# Tuning a minibinder against a Chloroflexota tRNA pseudouridine synthase

The target is a tRNA pseudouridine synthase from Chloroflexota, or possibly one domain of it.

Target sequence: MTGQDRYRATIEYDGTDFLGFQIQARGRTVQGEIEKTLQQVTQSSVRLDGAGRTDTGVHATGQVIAFNVKWKHSLTDLQRALNANLPDDIVISDLKL

Starting binder sequence: MKIKFYNPKNPAVIEAGEVKPGKKPSKEADVGIIGGSERSEEFFKELLEKIKEKENPTKEEVKEIAHELMREFIKEFKEENQ

The two are predicted to dock like this:
Amino acid sequence: MTGQDRYRATIEYDGTDFLGFQIQARGRTVQGEIEKTLQQVTQSSVRLDGAGRTDTGVHATGQVIAFNVKWKHSLTDLQRALNANLPDDIVISDLKL
Amino acid sequence: MKIKFYNPKNPAVIEAGEVKPGKKPSKEADVGIIGGSERSEEFFKELLEKIKEKENPTKEEVKEIAHELMREFIKEFKEENQ
């Protein structure tokens, strides 16, 4: 994918209303919400590499994710845009290349 | 009542308010939390304080405390980083 960079970030989420982190056949997952938001913000299909799985109802204050995307603005702009569009139960922090 | 706080760099489990070495949260825990950051340590400290305030909280009360505290942490981060 020409022009894509690889980003790393920490995520925090309230696991109460999620089936867990990893996308499954159906249901609301943390990965699904983040990938949807990445599509909305960057207008490209992005697949997460997650550092781990969590079961239904498990919270996170420091889970690491990674993804590849083309983004021509600052890291701060990307993090801010993602957090503005994520649901109330997920936030991204420590975004870096 | 078991609270498991998993920090990949320094795994720990909280059981009856005491931190112990541990692994990922499991079905056996009443509350599972994946940590690994300075914010994780702050969250854990505040969670224990709120549990102590309730004196013998039920499983459901502990789950609700963790849920509301997690929502508060997320809200505060978003407000501070707007």
């Amino acid at each position: 994918m020409t022009g894509q960079d690889r980003y790393r970030a920490t995520i925090e989420y309230d696991g109460t209303d999620f089936l867990g982190f990893q996308i499954q056949a159906r249901g609301r997952t943390v990965q699904g919400e983040i990938e949807k938001t990445l599509q909305q913000v960057t207008q490209s299909s992005v697949r997460l590499d997650g550092a781990g799985r969590t079961d239904t109802g498990v919270h996170a204050t420091g889970q690491v994710i990674a993804f590849n995307v083309k983004w021509k603005h600052s890291l701060t702009d990307l993090q801010r845009a993602l957090n503005a569009n994520l649901p109330d139960d997920i936030v991204i922090s420590d975004l870096k290349l | 009542m078991k609270i498991k706080f998993y920090n990949p760099k320094n795994p720990a489990v909280i059981e009856a308010g005491e931190v112990k070495p541990g692994k990922k949260p499991s079905k056996e825990a009443d509350v599972g939390i994946i940590g690994g950051s300075e914010r994780s340590e702050e969250f854990f400290k505040e969670l224990l304080e709120k549990i102590k305030e309730k004196e013998n909280p039920t499983k459901e009360e502990v789950k609700e405390i963790a849920h509301e505290l997690m929502r508060e942490f997320i809200k505060e981060f978003k407000e501070e980083n707007q």

Every structure and every change in binding described here is computed, not measured.

## Mutant 1

Phe43 to Met, Arg71 to His and Ile74 to Val in the binder draw a prediction of worse binding. In the first helix, Met43 still rests on target Thr61. In the second, His71 and the shorter Val74 both give up packing against target Asp14, which may explain the decline. The starting design remains the baseline.

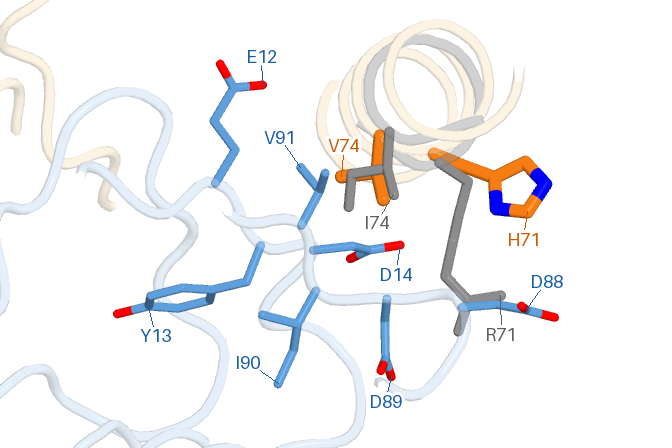
Ile74 to Val and Arg71 to His near target Tyr13, Asp14 and Val91, with old side chains gray, new ones orange and target residues blue. Each close-up shows one of several predicted models, with close polar atoms joined by dashes; the text counts only contacts that most of the models share.

## Mutant 2

The predicted effect of Arg71 to Ala and Phe77 to Ile on binding is about neutral. Ala71 hardly reaches target Asp14, suggesting that the arginine's packing is dispensable. Further along the second helix, Ile77 keeps target Val91 and trades Ser93 for Glu12. Neither mutation is kept.

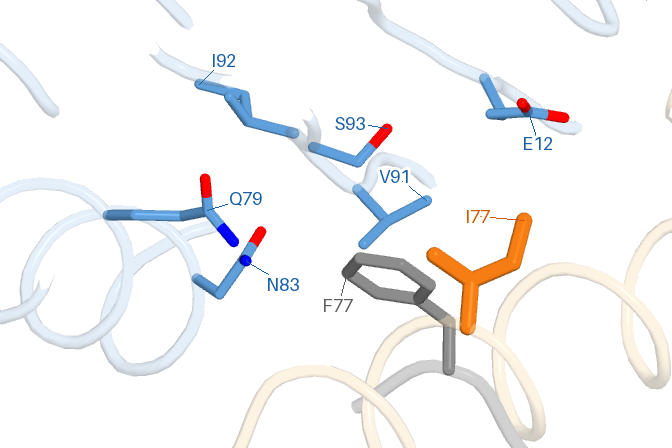
Phe77 to Ile beside target Glu12, Val91 and Ser93.

## Mutant 3

Gly32 to Glu and Lys45 to Ile leave predicted binding much the same. Position 32, on the binder's fourth strand, keeps its backbone hydrogen bond to target His59, and the new side chain lies against target Val58. Position 45 stays clear of the target. The added contact brings no evident gain, and the baseline stands.

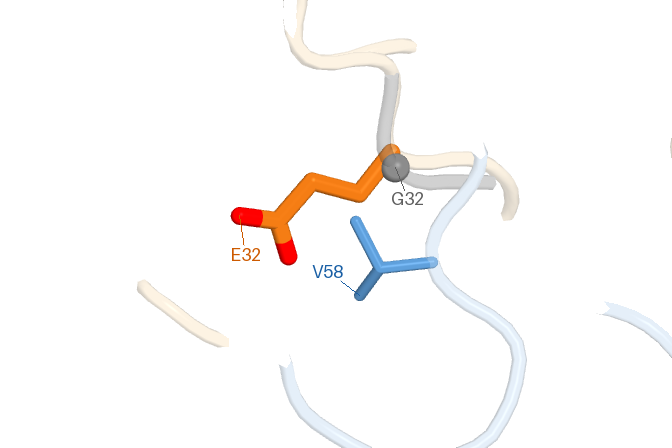
Gly32 to Glu next to target Val58.

## Mutant 4

All told, the mutant with Ile74 to Met and Gln82 to Glu is predicted to bind more weakly. Met74 extends its reach to target Glu12 and Ile90, while the terminal residue 82 only grazes target Arg80, as before. However, binder Ile33 and His67 lose their packing against target His59 and Thr16, respectively. The longer side chain may unsettle the wider fit, and both mutations are dropped.

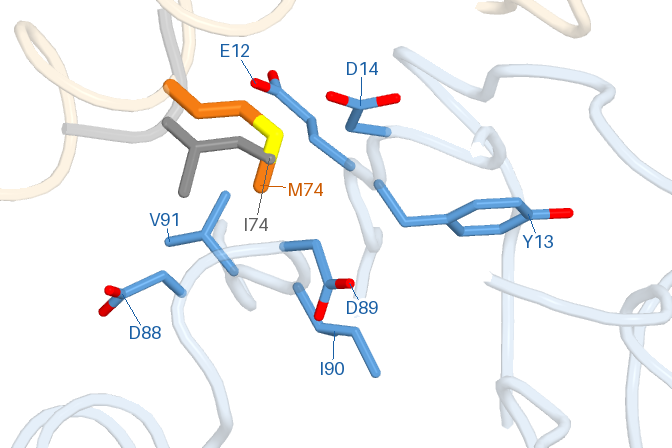
Ile74 to Met among target Glu12, Tyr13, Asp89, Ile90 and Val91.

## Mutant 5

Carrying Gly32 to Gln and Ala66 to Val, the modelled complex appears more stable than the baseline. Gln32 meets target Val58 and His59 just as glutamate did. On the second helix, Val66 sits against the target's His59, which alanine scarcely reached. That added nonpolar contact is a plausible source of the gain, though glutamine may contribute too. This becomes the baseline.

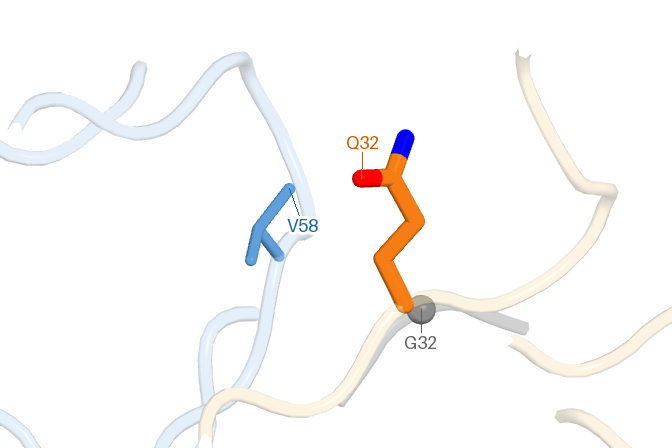
Gly32 to Gln next to target Val58.

## Mutant 6

With Ile33 to Lys, Met70 to Lys, Arg71 to Met and Lys78 to Asp, the binder is expected to hold the target far less firmly. No reliable bound arrangement emerges, so only the old contacts offer clues. Charges replace nonpolar side chains that lay against target His59. Also removed are Arg71, which in this baseline forms salt bridges to target Asp14, Asp17 and Asp89, and Lys78, which donates hydrogen bonds to the target backbone. All are discarded.

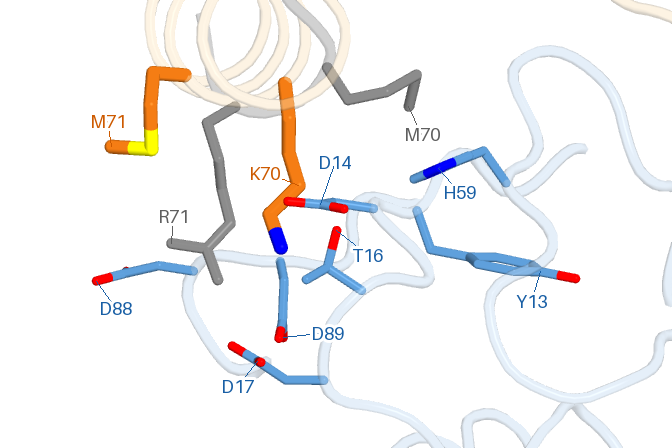
Met70 to Lys and Arg71 to Met, laid onto the baseline's pose near target Asp14, Asp17, His59 and Asp89.

## Mutant 7

For Ile74 to Arg and Lys78 to Val, the prediction is far worse binding. Arg74 finds hydrogen bonds to the backbone of target Asn83, Asp88 and Ile90 but abandons Tyr13. Val78 cannot replace lysine's bonds to the backbone of target Leu86, Pro87 and Ile90. The new polar contacts apparently fail to repay these losses, so the baseline stays.

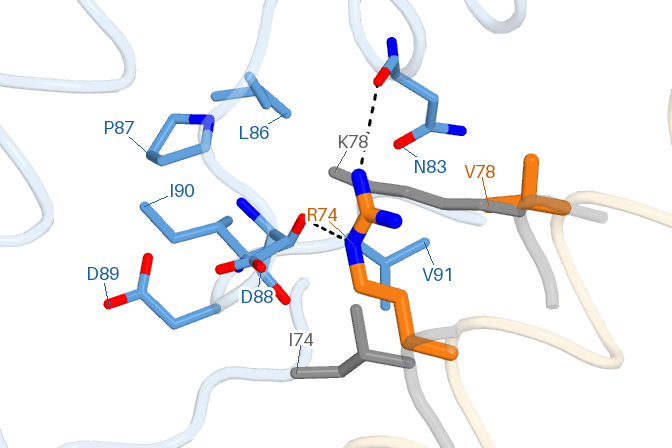
Ile74 to Arg and Lys78 to Val beside target Asn83 and the stretch from Leu86 to Val91.

## Mutant 8

The computed effect of Ala16 to Asp, Glu38 to Pro, Val62 to Ala and Phe77 to Tyr on binding is favorable. Only position 77 contacts the target. Tyrosine preserves the ring's packing against target Val91 and Ser93 and adds hydrogen bonds to Gln79 and the Ser93 backbone. Its hydroxyl is the visible advantage, although the other mutations could act through the binder's fold. All four join the baseline.

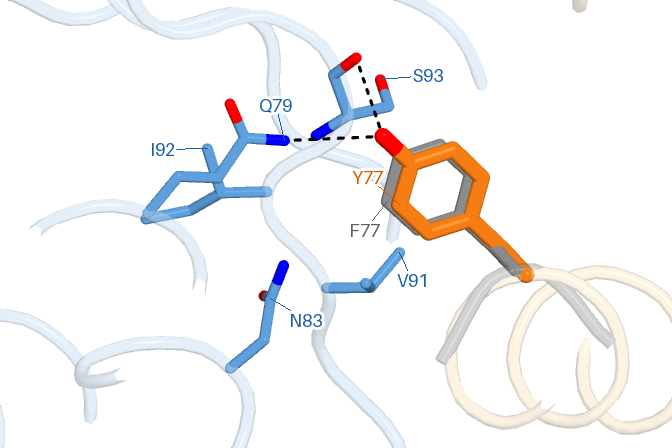
Phe77 to Tyr near target Gln79, Val91 and Ser93.

## Mutant 9

Phe5 to Gln, Val31 to Pro, Ser37 to Ala and Arg39 to Asn make the binder a far worse partner in the prediction. Ala37, in the loop before the first helix, has no hydroxyl to bond with the backbone of target Thr61. Asn39 reduces a salt bridge with target Glu12 to a hydrogen bond. Strand positions 5 and 31 lose their faint contacts, and proline may also distort the strand. The binder shifts on the target, and the mutant is set aside.

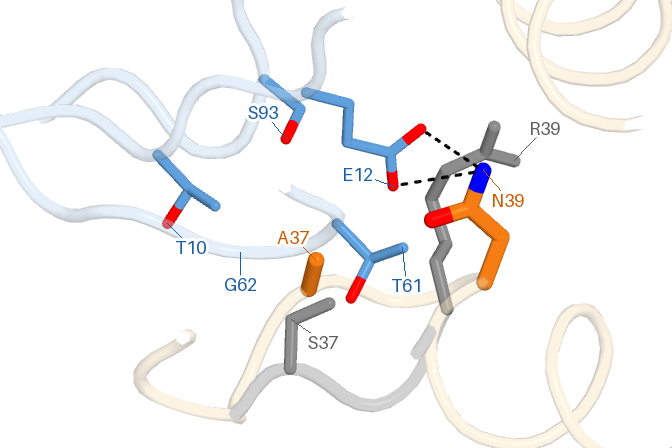
Ser37 to Ala and Arg39 to Asn near target Glu12, Thr61 and Gly62.

## Mutant 10

Taken together, Ser40 to Thr, Val66 to Pro, Ile74 to Met and Lys78 to Glu give far weaker predicted binding. Thr40 still bonds to target Thr61, but no longer to its backbone. Pro66 loses target His59 and may disrupt the helix, while Met74 again spreads more widely. Glu78 still touches target Val91, yet a carboxylate cannot donate hydrogen bonds to backbone carbonyls as lysine does. None is retained.

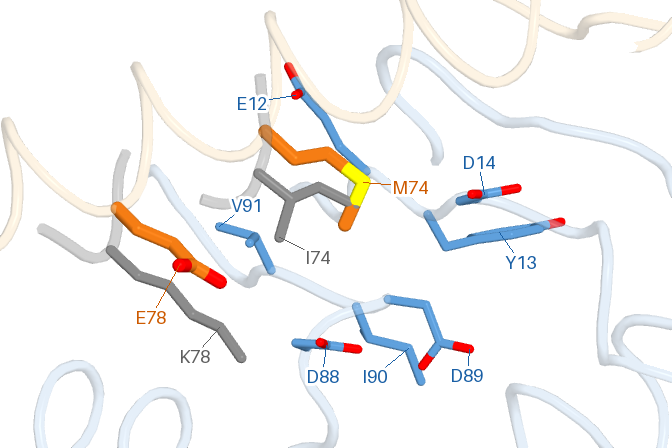
Ile74 to Met and Lys78 to Glu near target Tyr13, Asp89, Ile90 and Val91.

## Mutant 11

With Gly22 to Leu and Ile51 to Val in place, the modelled complex looks more stable than the baseline. Position 22 lies in a loop and position 51 in the first helix, and neither engages the target before or after. The contacts do not explain the gain. Both mutations carry forward.

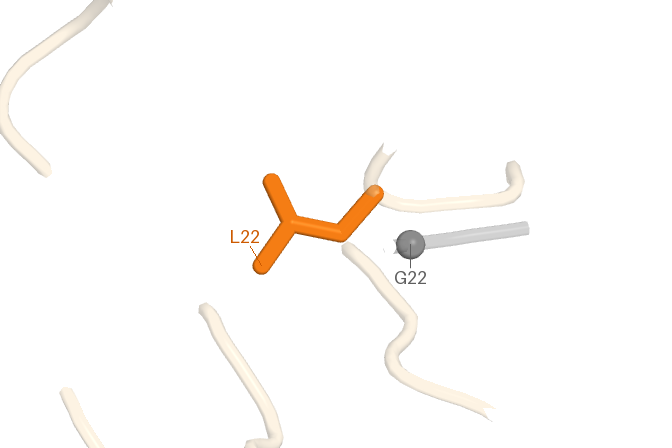
Gly22 to Leu, with no target residue close enough to draw.

## Mutant 12

With Asn7 to Asp, Met70 to Ala and Asn81 to Leu, the binder is predicted to hold the target more firmly. Asp7 is away from the interface. Ala70 keeps target Asp14 but releases Tyr13, His59 and Thr61, while Leu81, at the end of the second helix, gains target Ser93.

Binder Ile74 and Tyr77 now reach target Glu12, although binder Arg71 loses its salt bridge to target Asp14. The smaller residue at 70 may let the helix settle differently, with leucine securing its end. This is the new baseline.

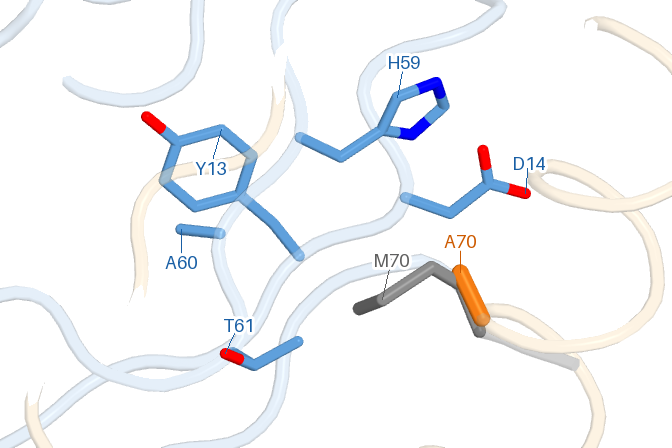
Met70 to Ala near target Tyr13, Asp14, His59 and Thr61.

## Mutant 13

Ile34 to His, Phe43 to Tyr and Ile74 to Lys receive a far worse binding prediction, with no trustworthy placement on the target. In the baseline, Ile34 nestles among target Arg53, Val58, Ala60 and Gln63, while its backbone pairs with His59, Thr61 and Gly62. Phe43 covers target Thr61, and Ile74 lies across target Tyr13 and Val91. Making these nonpolar anchors more polar probably spoils their fit, and the baseline is unchanged.

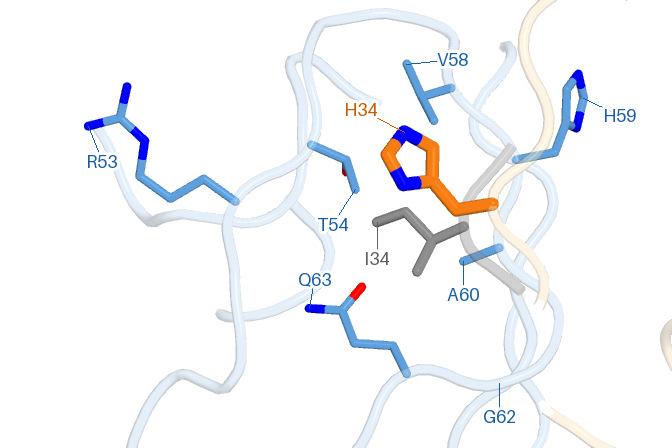
Ile34 to His among target Arg53, Val58, Ala60 and Gln63.

## Mutant 14

The effect of Ser40 to Ala, Tyr77 to Glu and Gln82 to Ser on predicted binding is strongly detrimental. Ala40 forfeits the hydrogen bond to target Thr61, while Ser82 remains peripheral. Glu77 loses target Ser93 and brings a negative charge close to target Glu12, whose salt bridge with binder Arg39 disappears. Repulsion and lost bonds are likely causes, and the mutant is dropped.

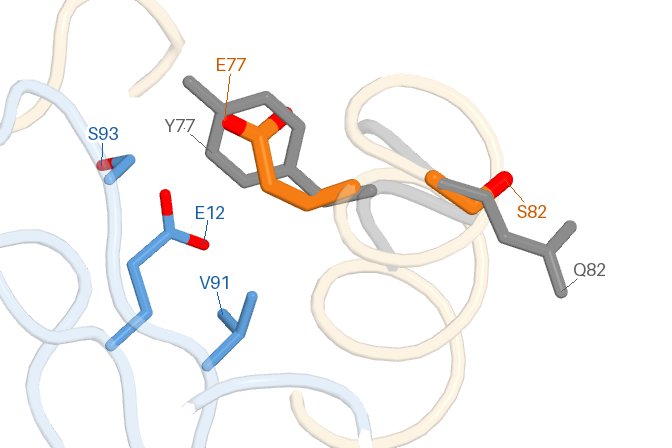
Tyr77 to Glu and Gln82 to Ser, shown with target Glu12, Val91 and Ser93.

## Mutant 15

Ala29 to Gly and Thr58 to Ser make no clear difference to predicted binding. Both sit in binder loops and make no lasting contact with the target in either form. The baseline is retained.

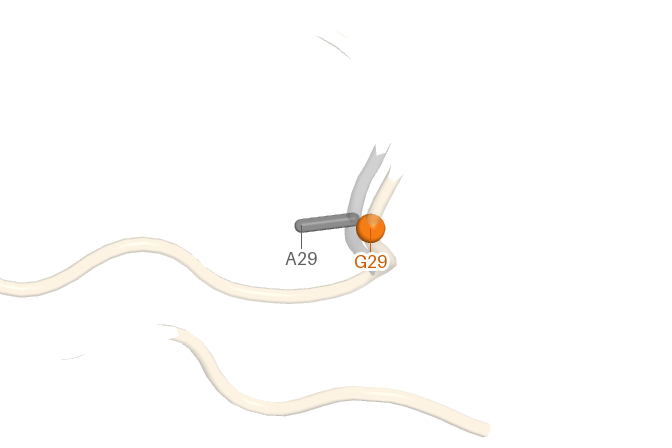
Ala29 to Gly, with no target residue close enough to draw.

## Mutant 16

Overall, the mutant with Gly35 to Ala and Leu81 to Phe is expected to bind more weakly. Loop position 35 still only brushes target Thr61 and Gly62. Phe81 gives up leucine's contact with target Ser93, and binder Ile74 and Tyr77 slip off target Glu12. The rigid ring may fit the helix end less well, though Ala35 could share the blame. Neither is kept.

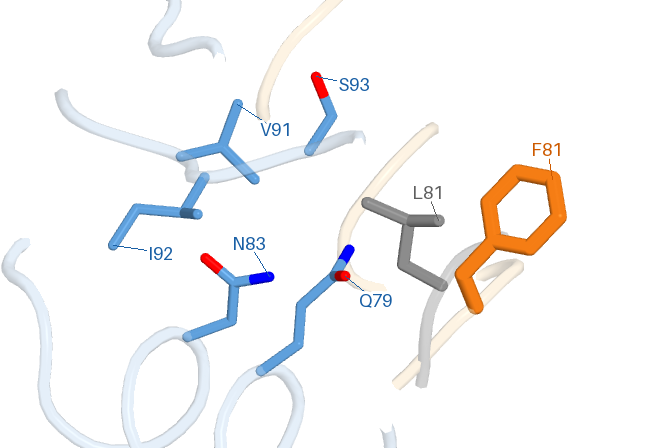
Leu81 to Phe near target Asn83, Val91 and Ser93.

## Mutant 17

Carrying Arg39 to Lys, Ser40 to Ala and Phe43 to Leu, the computed complex appears far less stable than the baseline. Lys39 keeps the positive charge but not the salt bridge to target Glu12, suggesting that arginine's reach and shape matter. Ala40 and Leu43 largely withdraw from target Thr61, and binder Ser37 loses its bond there too. New contacts elsewhere do not appear to compensate, so the baseline holds.

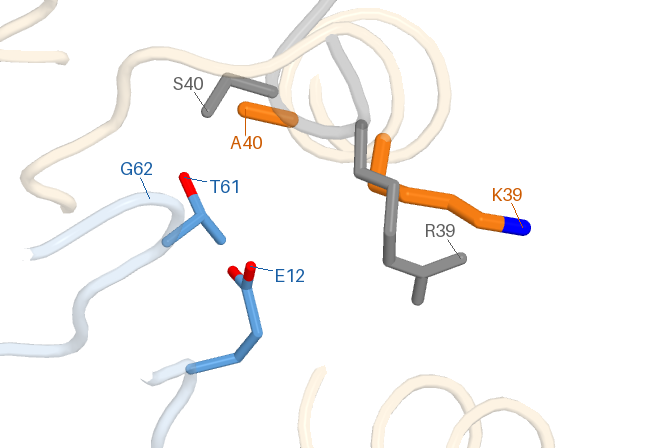
Ser40 to Ala and Arg39 to Lys near target Glu12, Thr61 and Gly62.

## Mutant 18

With Ile34 to Met and Gly36 to Asp, the binder is predicted to grip the target far less firmly. Met34 keeps target Val58 and picks up Thr54, but loses Arg53, Ala60, Gln63 and the backbone bond to Gly62. Asp36 stays at the fringe of target Gly62. Branched isoleucine may suit the strand and its niche better, or the loop may need glycine's flexibility. Both mutations are discarded.

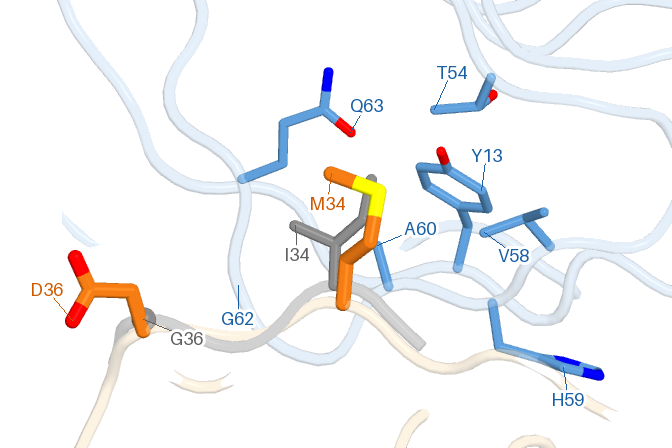
Ile34 to Met and Gly36 to Asp near target Thr54, Val58, Ala60 and Gly62.

## Mutant 19

For Phe43 to His and Leu81 to Val, the predicted verdict is far worse binding. His43 still lies against target Thr61, but offers a more polar ring. The shorter Val81 loses target Ser93, and binder Tyr77 leaves target Glu12, much as with Phe81. Either mutation could account for the drop, and the baseline stays.

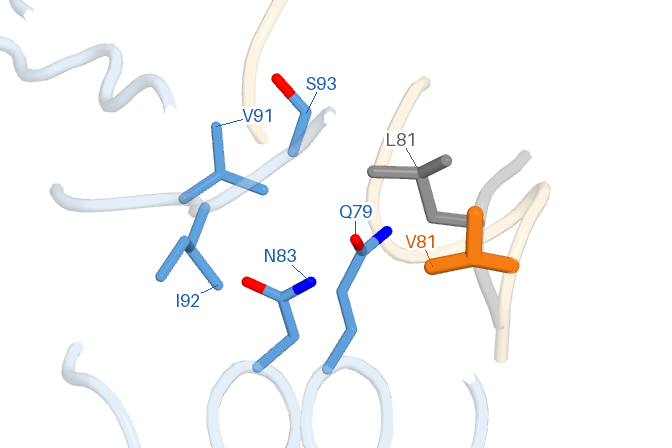
Leu81 to Val near target Asn83, Val91 and Ser93.

## What the target wants

The best design is mutant 12, which also carries the mutations of mutants 5, 8 and 11. It is predicted to bind far better than the starting design, with a confidently modelled interface.

Final binder sequence: MKIKFYDPKNPAVIEDGEVKPLKKPSKEADVQIIGGSPRSEEFFKELLEKVKEKENPTKEEAKEIVHELAREFIKEYKEELQ

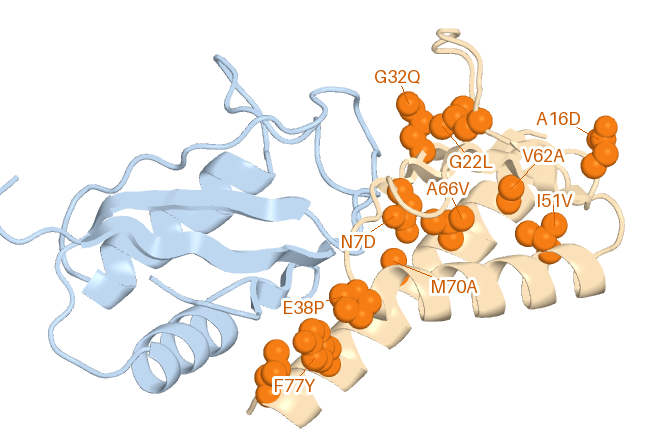
The final complex, with the target pale blue, the binder pale orange and side chains that differ from the start as orange spheres.

Because the mutations came in groups, individual preferences are inferences. The predictions favor a binder strand paired with the backbone of target His59, Thr61 and Gly62, with branched, nonpolar Ile34 as its anchor. Binder Gln32 meets target Asp55 and Val58, while binder Ile33 and Val66 rest on target His59. Around target Thr61, the binder does best with the small hydroxyls of Ser37 and Ser40 and the nonpolar ring of Phe43, plus Arg39 to pair with target Glu12.

Along the binder's second helix, the predictions favor His67 bonding to target Asp14 and Thr16, a small Ala70, and Ile74 against target Tyr13 and Val91. Aromatic Tyr77 covers target Val91 and Ser93, Leu81 adds to the Ser93 contact, and Lys78 donates hydrogen bonds to the backbone of target Leu86, Pro87 and Ile90.

The same predictions argue against charged or polar replacements for the nonpolar anchors, an acid near target Glu12 or in place of binder Lys78, loss of the serine hydroxyls, and proline at binder position 31 or 66. Resizing binder Ile74 or Leu81 also looks unpromising, even when the replacement touches more of the target.